# Designing a nanobody against an actinomycete ester cyclase

The target, an ester cyclase from Actinomycetota: MLRGYLACGDAGTLDDLGTWLHDDVVVHPSGGGPPYSGVPEAALTWAEAHEGLGSLRHEVHDVVAQRLPDGDDRVVARVRVSGTHDGAFLGLDPTGRPLAVDQGLFARVSQGRITELWEITDTGQALQQLGVVGVDQPLTPGPRPAGQPEPSEPVESPAATPTEPPDL

The starting nanobody, numbered sequentially along its chain: QVQLVEYGGGSVQAGGYLRLSCVASGSVSRIKFYGWYRQAPGKERELVASIVIGDFIWYADSVKGRFTISRDNAKNTVYLQMNSLKPEDTAVYYCAARYSHRDPKDYWGQGTQVTVSS

Folding the sequences together gives this model.
């Protein structure tokens, strides 16, 4: 199921997306954008990915499937996404750099078609590969709020956000 | 800013054909999605055909095999060829455009009436 969907998208045969996607599919894109619905919206996101990334390819590495009590299936895949940043992508002018990042896909499948899809892409890895974020050291934790003294050494799990991210 | 103007609506007998055109002007080089929508009286507006960058095309089941969407980039025009028209195709047809799936704004034409008589 997910292999066929991704192969269809990579090949750019988007008029075949209805083979893999329910007409009312809901997609939850990576990066915090609002969910979108329908095959034409999915085709737009695929077309935009192809515009930004030459030689776009999704390599499926692990697939786990589970039949749910209602007869639907849950399909989860670990995917490697690769391409060349040769067009506008992630709000960036093309850098010409290669990209290879990890992605998690979580799908609900009904009667052989995807009805809902979550996309979780390692965008931080992408930004580092494109030269936007070059932080080589762990972020230093900020000062603790008043009244909460802590040990002499901060934990290696600092704030998740860089202090000045590049324009996306 | 994008402006869209539809042309080619009219009345035709069942089994006939019409060709709609949608002329885009303004910041048209950034458009990544064109869609033809229709709205019959008392019904919700529905997408019937779309074309995205790279000429990826989609049709609703109700029109597949009868309607053909195409575009002419030199004229910034999108066409909808409607063949084998049926009375249920009677509606106001709207052209819509969008820059990106991340852009919340759709641009709409004012619509053109298509009437199919039995």
């Amino acid at each position: 199921m997910l292999r066929g969907y991704l192969a269809c998208g990579d090949a750019g045969t988007l008029d075949d997306l209805g083979t893999w996607l329910h007409d009312d599919v809901v997609v939850h894109p990576s990066g915090g954008g609002p969910p979108y619905s329908g095959v034409p919206e999915a085709a737009l996101t695929w077309a935009e990915a192809h515009e930004g990334l030459g030689s776009l390819r999704h390599e499926v590495h692990d697939v786990v499937a589970q039949r749910l009590p209602d007869g639907d299936d849950r399909v989860v895949a670990r995917v490697r996404v690769s391409g060349t940043h040769d067009g506008a992508f992630l709000g960036l002018d093309p850098t010409g750099r290669p990209l290879a990042v990890d992605q998690g896909l979580f799908a609900r499948v009904s009667q052989g078609r995807i009805t809902e899809l979550w996309e979780i892409t390692d965008t931080g890895q992408a930004l580092q590969q494109l030269g936007v974020v070059g932080v080589d050291q762990p972020l230093t934790p900020g000062p603790r709020p008043a009244g909460q003294p802590e040990p002499s050494e901060p934990v290696e799990s600092p704030a998740a956000t860089p202090t000045e991210p590049p324009d996306l | 800013q994008v402006q869209l103007v539809e042309y080619g609506g009219g009345s035709v007998q069942a089994g006939g054909y019409l060709r709609l055109s949608c002329v885009a002007s303004g910041s048209v080089s950034r458009i990544k999605f064109y869609g033809w929508y229709r709205q019959a009286p008392g019904k919700e507006r529905e997408l019937v055909a779309s074309i995205v960058i790279g000429d990826f095309i989609w049709y609703a089941d109700s029109v597949k095999g009868r309607f053909t969407i195409s575009r002419d980039n030199a004229k910034n025009t999108v066409y909808l060829q409607m063949n084998s028209l049926k009375p249920e195709d009677t509606a106001v047809y709207y052209c819509a455009a969008r820059y990106s799936h991340r852009d919340p704004k759709d641009y709409w034409g004012q619509g053109t009436q298509v009437t199919v008589s039995s």

All structures and binding outcomes here are computed predictions, with no affinity measurements behind them.

## Round 1

What happens with threonine in place of the nanobody's Ser50, in CDR2, and valine in place of Arg98, in CDR3? The variant is predicted to bind far worse than its parent, the starting design, and has no reliable docking position.

In the parent, Ser50 only grazes the target's Pro40, while Arg98 forms a salt bridge with target Glu41. Valine cannot supply that charge, though threonine may share the blame.

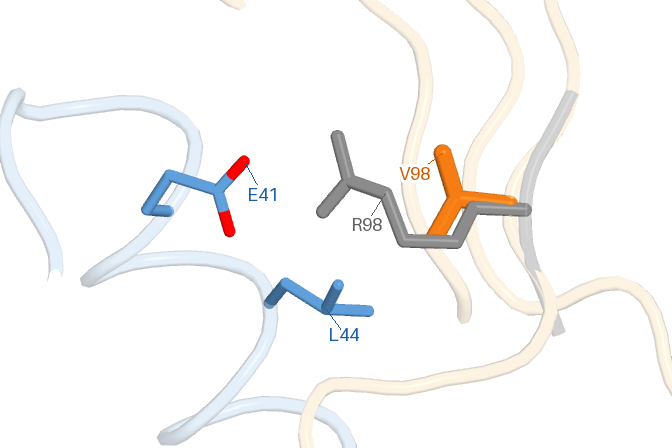
Valine (orange) in place of Arg98 (gray), overlaid on the parent's pose, with target Glu41 and Leu44 (blue). Here and below, any dashes link polar atoms that lie close in one sampled model; the text goes by what most predictions agree on, which may be fewer bonds.

## Round 2

How does CDR2 fare with tyrosine in place of both Phe56 and Trp58? We expect a much weaker binder, with no convincing placement.

Phe56 rests against the target's Gly12, Leu14 and Ala47, and Trp58 covers its Val39 and Pro40. These nonpolar surfaces may suit neither an added hydroxyl nor a ring smaller than tryptophan's.

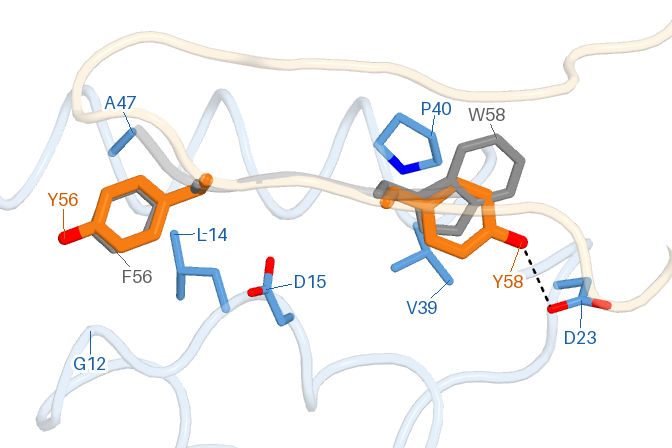
Tyrosines in place of Phe56 and Trp58, with target Leu14, Val39, Pro40 and Ala47.

## Round 3

What about asparagine in place of Ser50 and lysine in place of Arg98? The design is far inferior by the score, and its pose is uncertain.

Lysine keeps the positive charge that pairs with target Glu41, but lacks arginine's reach and flat, hydrogen-bonding tip. That may matter, or asparagine may fit poorly beside target Pro40.

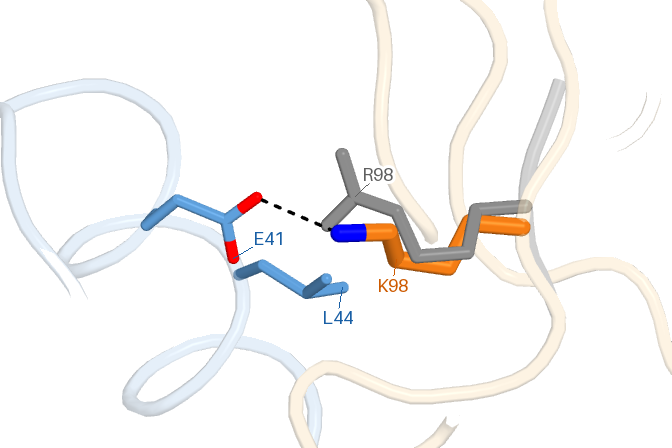
Lysine in place of Arg98, with target Glu41 and Leu44.

## Round 4

Suppose we put alanine in place of Lys32, in CDR1, and asparagine in place of Arg98? Predicted binding is far weaker, and no dependable complex emerges.

Lys32 lies along the target's Glu48 and forms a salt bridge with its Glu51. Together the changes remove the partners of Glu51 and Glu41, a plausible cost on so acidic a helix.

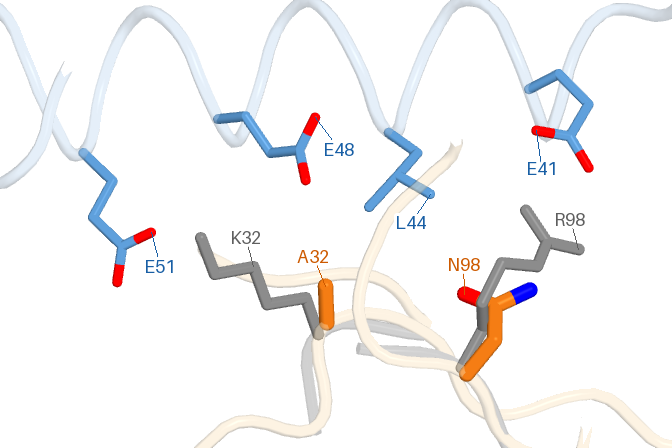
Alanine in place of Lys32 and asparagine in place of Arg98, overlaid on the parent's pose, with target Glu41, Glu48 and Glu51.

## Round 5

What does leucine in place of Arg102, in CDR3, do? Predicted binding is about the same, and the parent stays.

Arg102 merely brushes target Leu90, and the leucine makes no lasting contact. This peripheral charge appears dispensable.

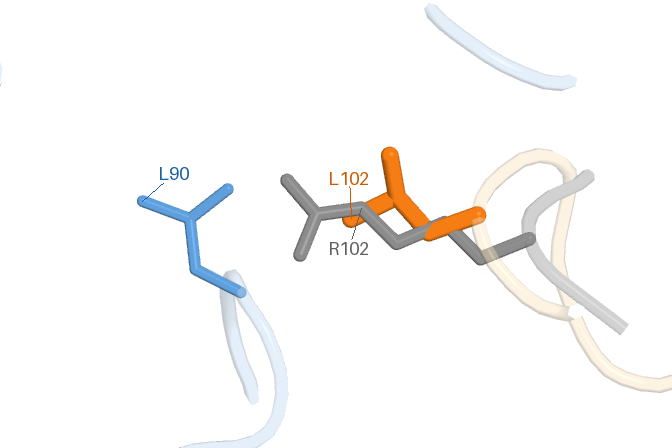
Leucine in place of Arg102, with target Leu90.

## Round 6

How about alanine in place of Val52 and leucine in place of Ile53, both in CDR2? The variant is predicted to bind much worse and finds no clear seat on the target.

Val52 touches target Leu44, and Ile53 lies against Ala47 and Glu51 of the same helix. Alanine shortens one side chain and leucine moves the other's branch point, so shape may matter as well as hydrophobicity.

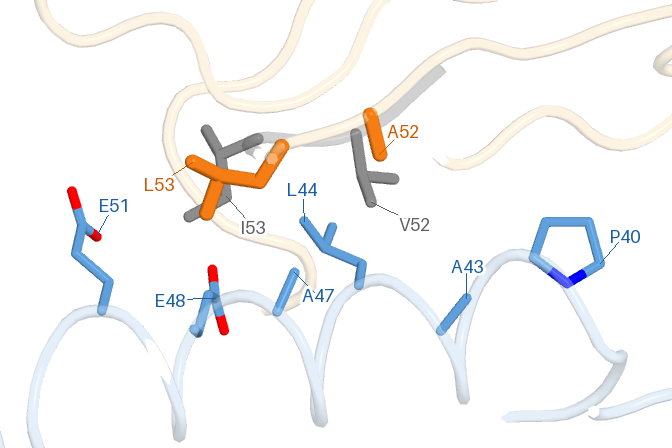
Alanine in place of Val52 and leucine in place of Ile53, with target Leu44, Ala47 and Glu51.

## Round 7

What follows from phenylalanine in place of His101, in CDR3? It is expected to be a weaker binder.

Both rings nestle against the target's Tyr36, Leu44 and Thr45, and the backbone hydrogen bond to its Glu48 survives. Histidine's side-chain hydrogen bond to Glu48, however, disappears. Elsewhere, the binder's Lys32 gains a salt bridge with Glu48, and its Ile57 a backbone hydrogen bond to target Asp15. These apparently do not repay the loss, which suggests that the ring's polarity matters.

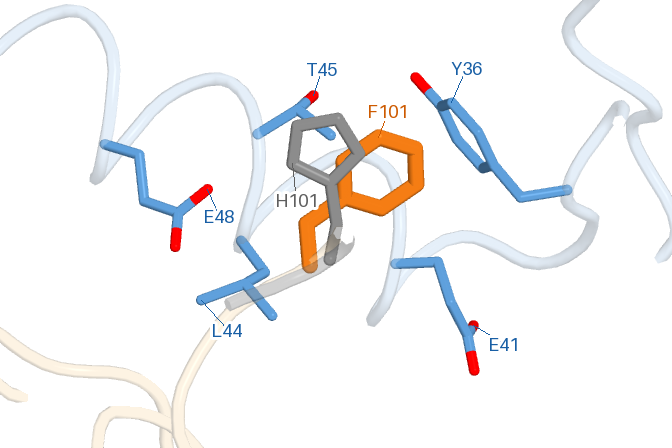
Phenylalanine in place of His101, with target Tyr36, Leu44, Thr45 and Glu48.

## Round 8

What if we try isoleucine in place of Phe56 and aspartate in place of Ser100, in CDR3? The result is far inferior by the score, without a trustworthy pose.

Ser100 hydrogen-bonds to target Glu48, which would tend to repel an aspartate. Isoleucine also gives up the broad ring lying on target Leu14 and Ala47. Either could account for the drop.

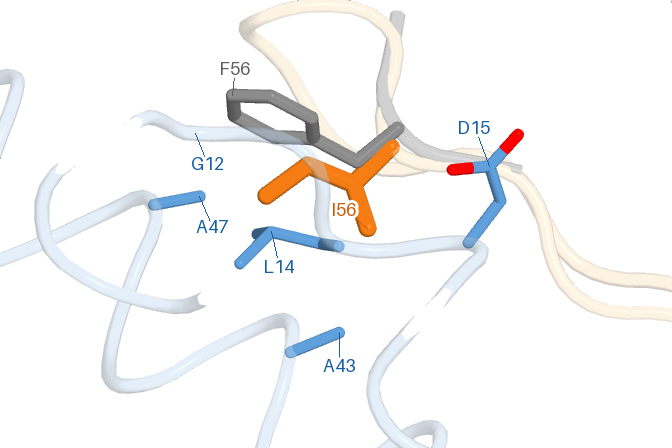
Isoleucine in place of Phe56, overlaid on the parent's pose, with target Gly12, Leu14 and Ala47.

## Round 9

What is the effect of glycine in place of Phe33, in CDR1? The nanobody is predicted to bind far more weakly, and its placement becomes unreliable.

Phe33 leans on target Leu44. Glycine removes that hydrophobic contact and may also loosen the loop. As the only change, it carries the whole effect.

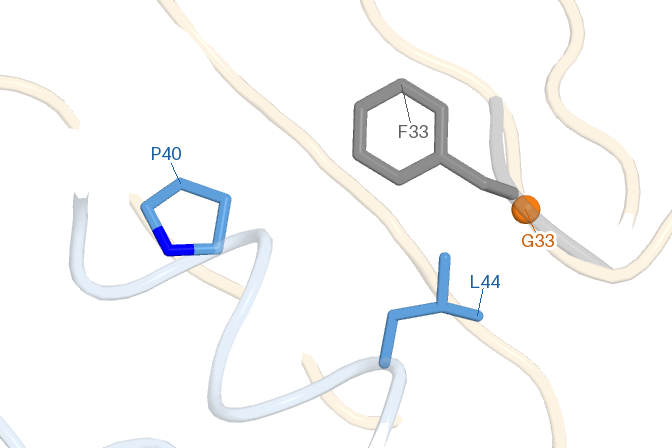
Glycine in place of Phe33, overlaid on the parent's pose, with target Pro40 and Leu44.

## Round 10

And leucine in place of Phe33, with isoleucine in place of Asp106 in CDR3? This design is predicted to bind better and becomes the parent.

Leu33 keeps the contact with target Leu44 and adds Pro40 and Glu41. The binder's Ser50 now settles against Pro40, while its Lys32 reaches Leu44 and gains a salt bridge with Glu48. A smaller hydrophobic side chain may let the surfaces fit more closely. Position 106 has no persistent contact before or after, but removing a negative charge could also help against an acidic target, so the credit cannot be assigned.

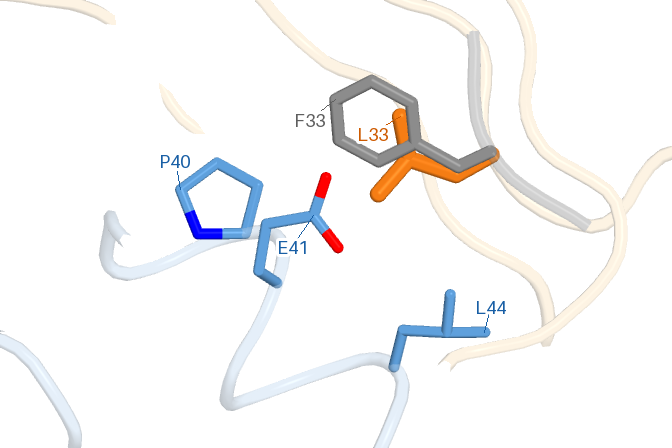
Leucine in place of Phe33, with the earlier binder overlaid on the variant's pose, beside target Pro40, Glu41 and Leu44.

## Round 11

Where do glutamine in place of Ser50 and lysine in place of Ser100 take us? Predicted binding is much worse than the new parent's, with no settled arrangement.

These small residues meet the target's Pro40 and Glu48, respectively. Lysine's charge should suit Glu48, but either longer side chain may crowd the interface.

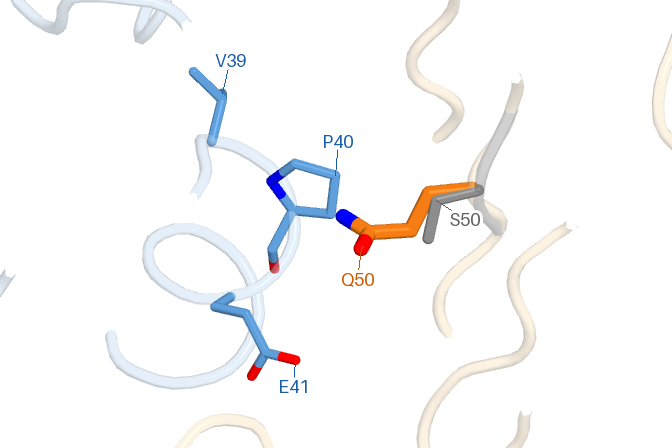
Glutamine in place of Ser50, overlaid on the parent's pose, with target Val39, Pro40 and Glu41.

## Round 12

What comes of tyrosine in place of Trp58 and histidine in place of Ser100? The expected result is a far weaker binder whose position is unresolved.

Tyrosine offers less surface to target Val39 and Pro40, and histidine may be too bulky to copy serine's hydrogen bond to target Glu48. Tyr58 has now appeared twice in poorly scoring designs, though never alone.

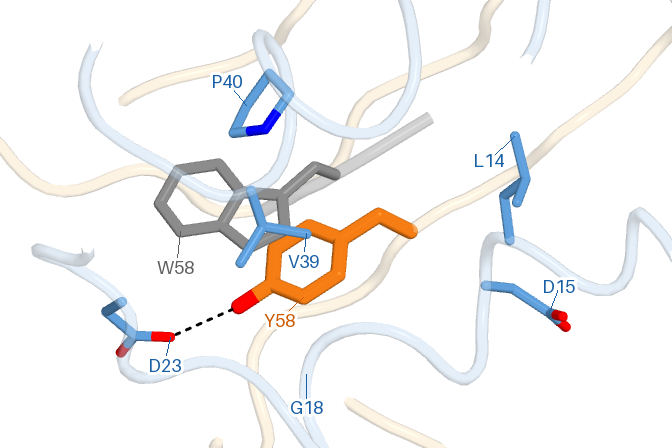
Tyrosine in place of Trp58, with target Asp23, Val39 and Pro40.

## Round 13

How does leucine in place of Lys32 perform? It is far inferior by the score and yields no credible pose.

In this parent, Lys32 touches target Leu44 and forms salt bridges with Glu48 and Glu51. Leucine could offer nonpolar contact but cannot pair with either acid, so this single change argues for a positive charge here.

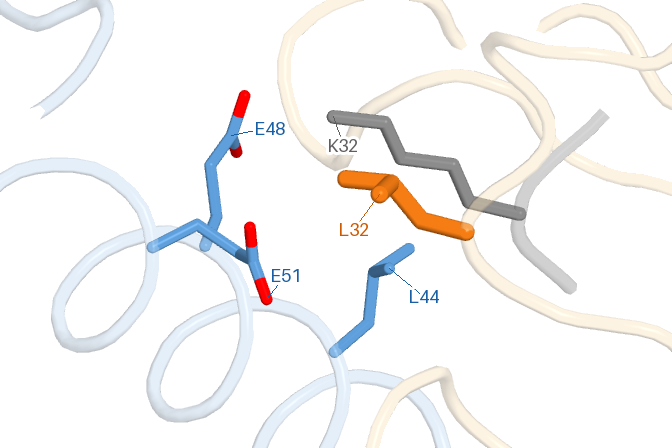
Leucine in place of Lys32, with target Leu44, Glu48 and Glu51.

## Round 14

What about phenylalanine in place of Tyr99, in CDR3? The variant is predicted to bind more tightly and takes over as parent.

Only a hydroxyl is removed, and both residues just skim target Glu48. The contacts do not explain the gain.

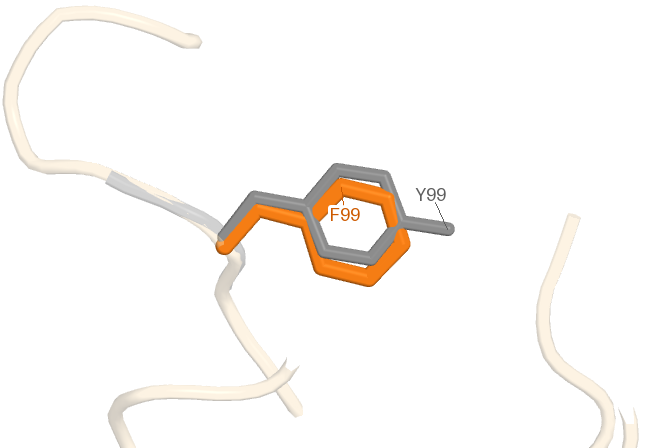
Phenylalanine in place of Tyr99, with no target residue near enough to draw.

## Round 15

What happens with arginine in place of Lys32 and leucine in place of Arg102? The design is expected to be a stronger binder, and both changes are kept.

Arg32 retains the salt bridges with target Glu48 and Glu51 but loses the contact with Leu44. The binder's Arg98 and His101 now also press against Glu41 and Glu48, respectively. Arg102 only grazed target Ser30 in this parent, and Leu102 makes no lasting contact. Arginine's broad tip may serve the glutamates better, since Leu102 alone made little difference in round 5, but that test used an earlier parent.

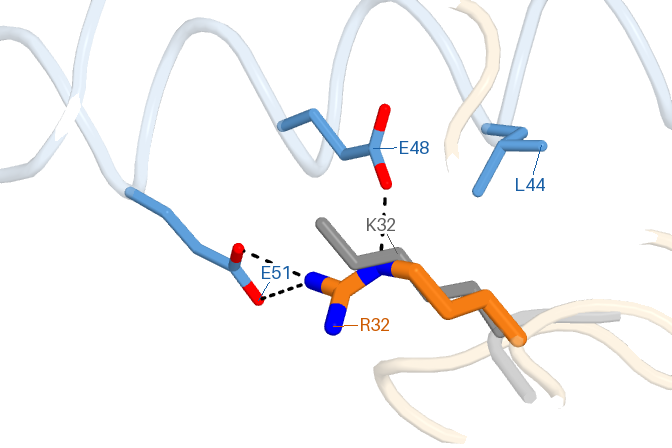
Arginine in place of Lys32, with target Leu44, Glu48 and Glu51.

## What the predictions favor

The best design carries Arg32, Leu33, Phe99, Leu102 and Ile106. It has a confidently modelled interface and is predicted to bind far better than the start.

Its sequence: QVQLVEYGGGSVQAGGYLRLSCVASGSVSRIRLYGWYRQAPGKERELVASIVIGDFIWYADSVKGRFTISRDNAKNTVYLQMNSLKPEDTAVYYCAARFSHLDPKIYWGQGTQVTVSS

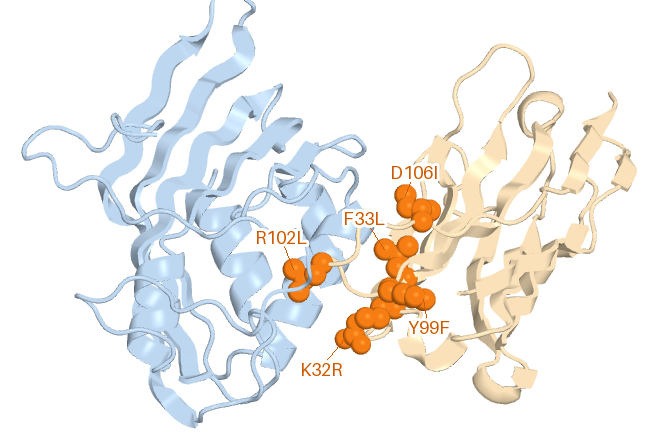
The final complex, with the target in pale blue, the nanobody in pale orange and the changed side chains as orange spheres.

The predictions favor a binder that covers the nonpolar face of the target's helix from Val39 to Glu51. The nanobody's Leu33, Val52 and Ile53 gather around target Leu44, while Phe56 and Trp58 cover the patch formed by target Leu14, Val39, Pro40 and Ala43. Small Ser50 and framework Leu47 also meet Pro40.

The helix's glutamates call for positive charges and hydrogen-bond donors: binder Arg32 for Glu48 and Glu51, Arg98 for Glu41, and Ser100 and His101 for Glu48. Positions 102 and 106 tolerate hydrophobic residues, and phenylalanine is preferred to tyrosine at 99 for reasons that remain unclear.

The clearest things to avoid are losing the charge at 32, the hydrophobic side chain at 33 or the polar ring at 101. Enlarging Ser50 or Ser100, or replacing Val52, Ile53, Phe56, Trp58 or Arg98, also looks risky, although those changes were only tried in pairs.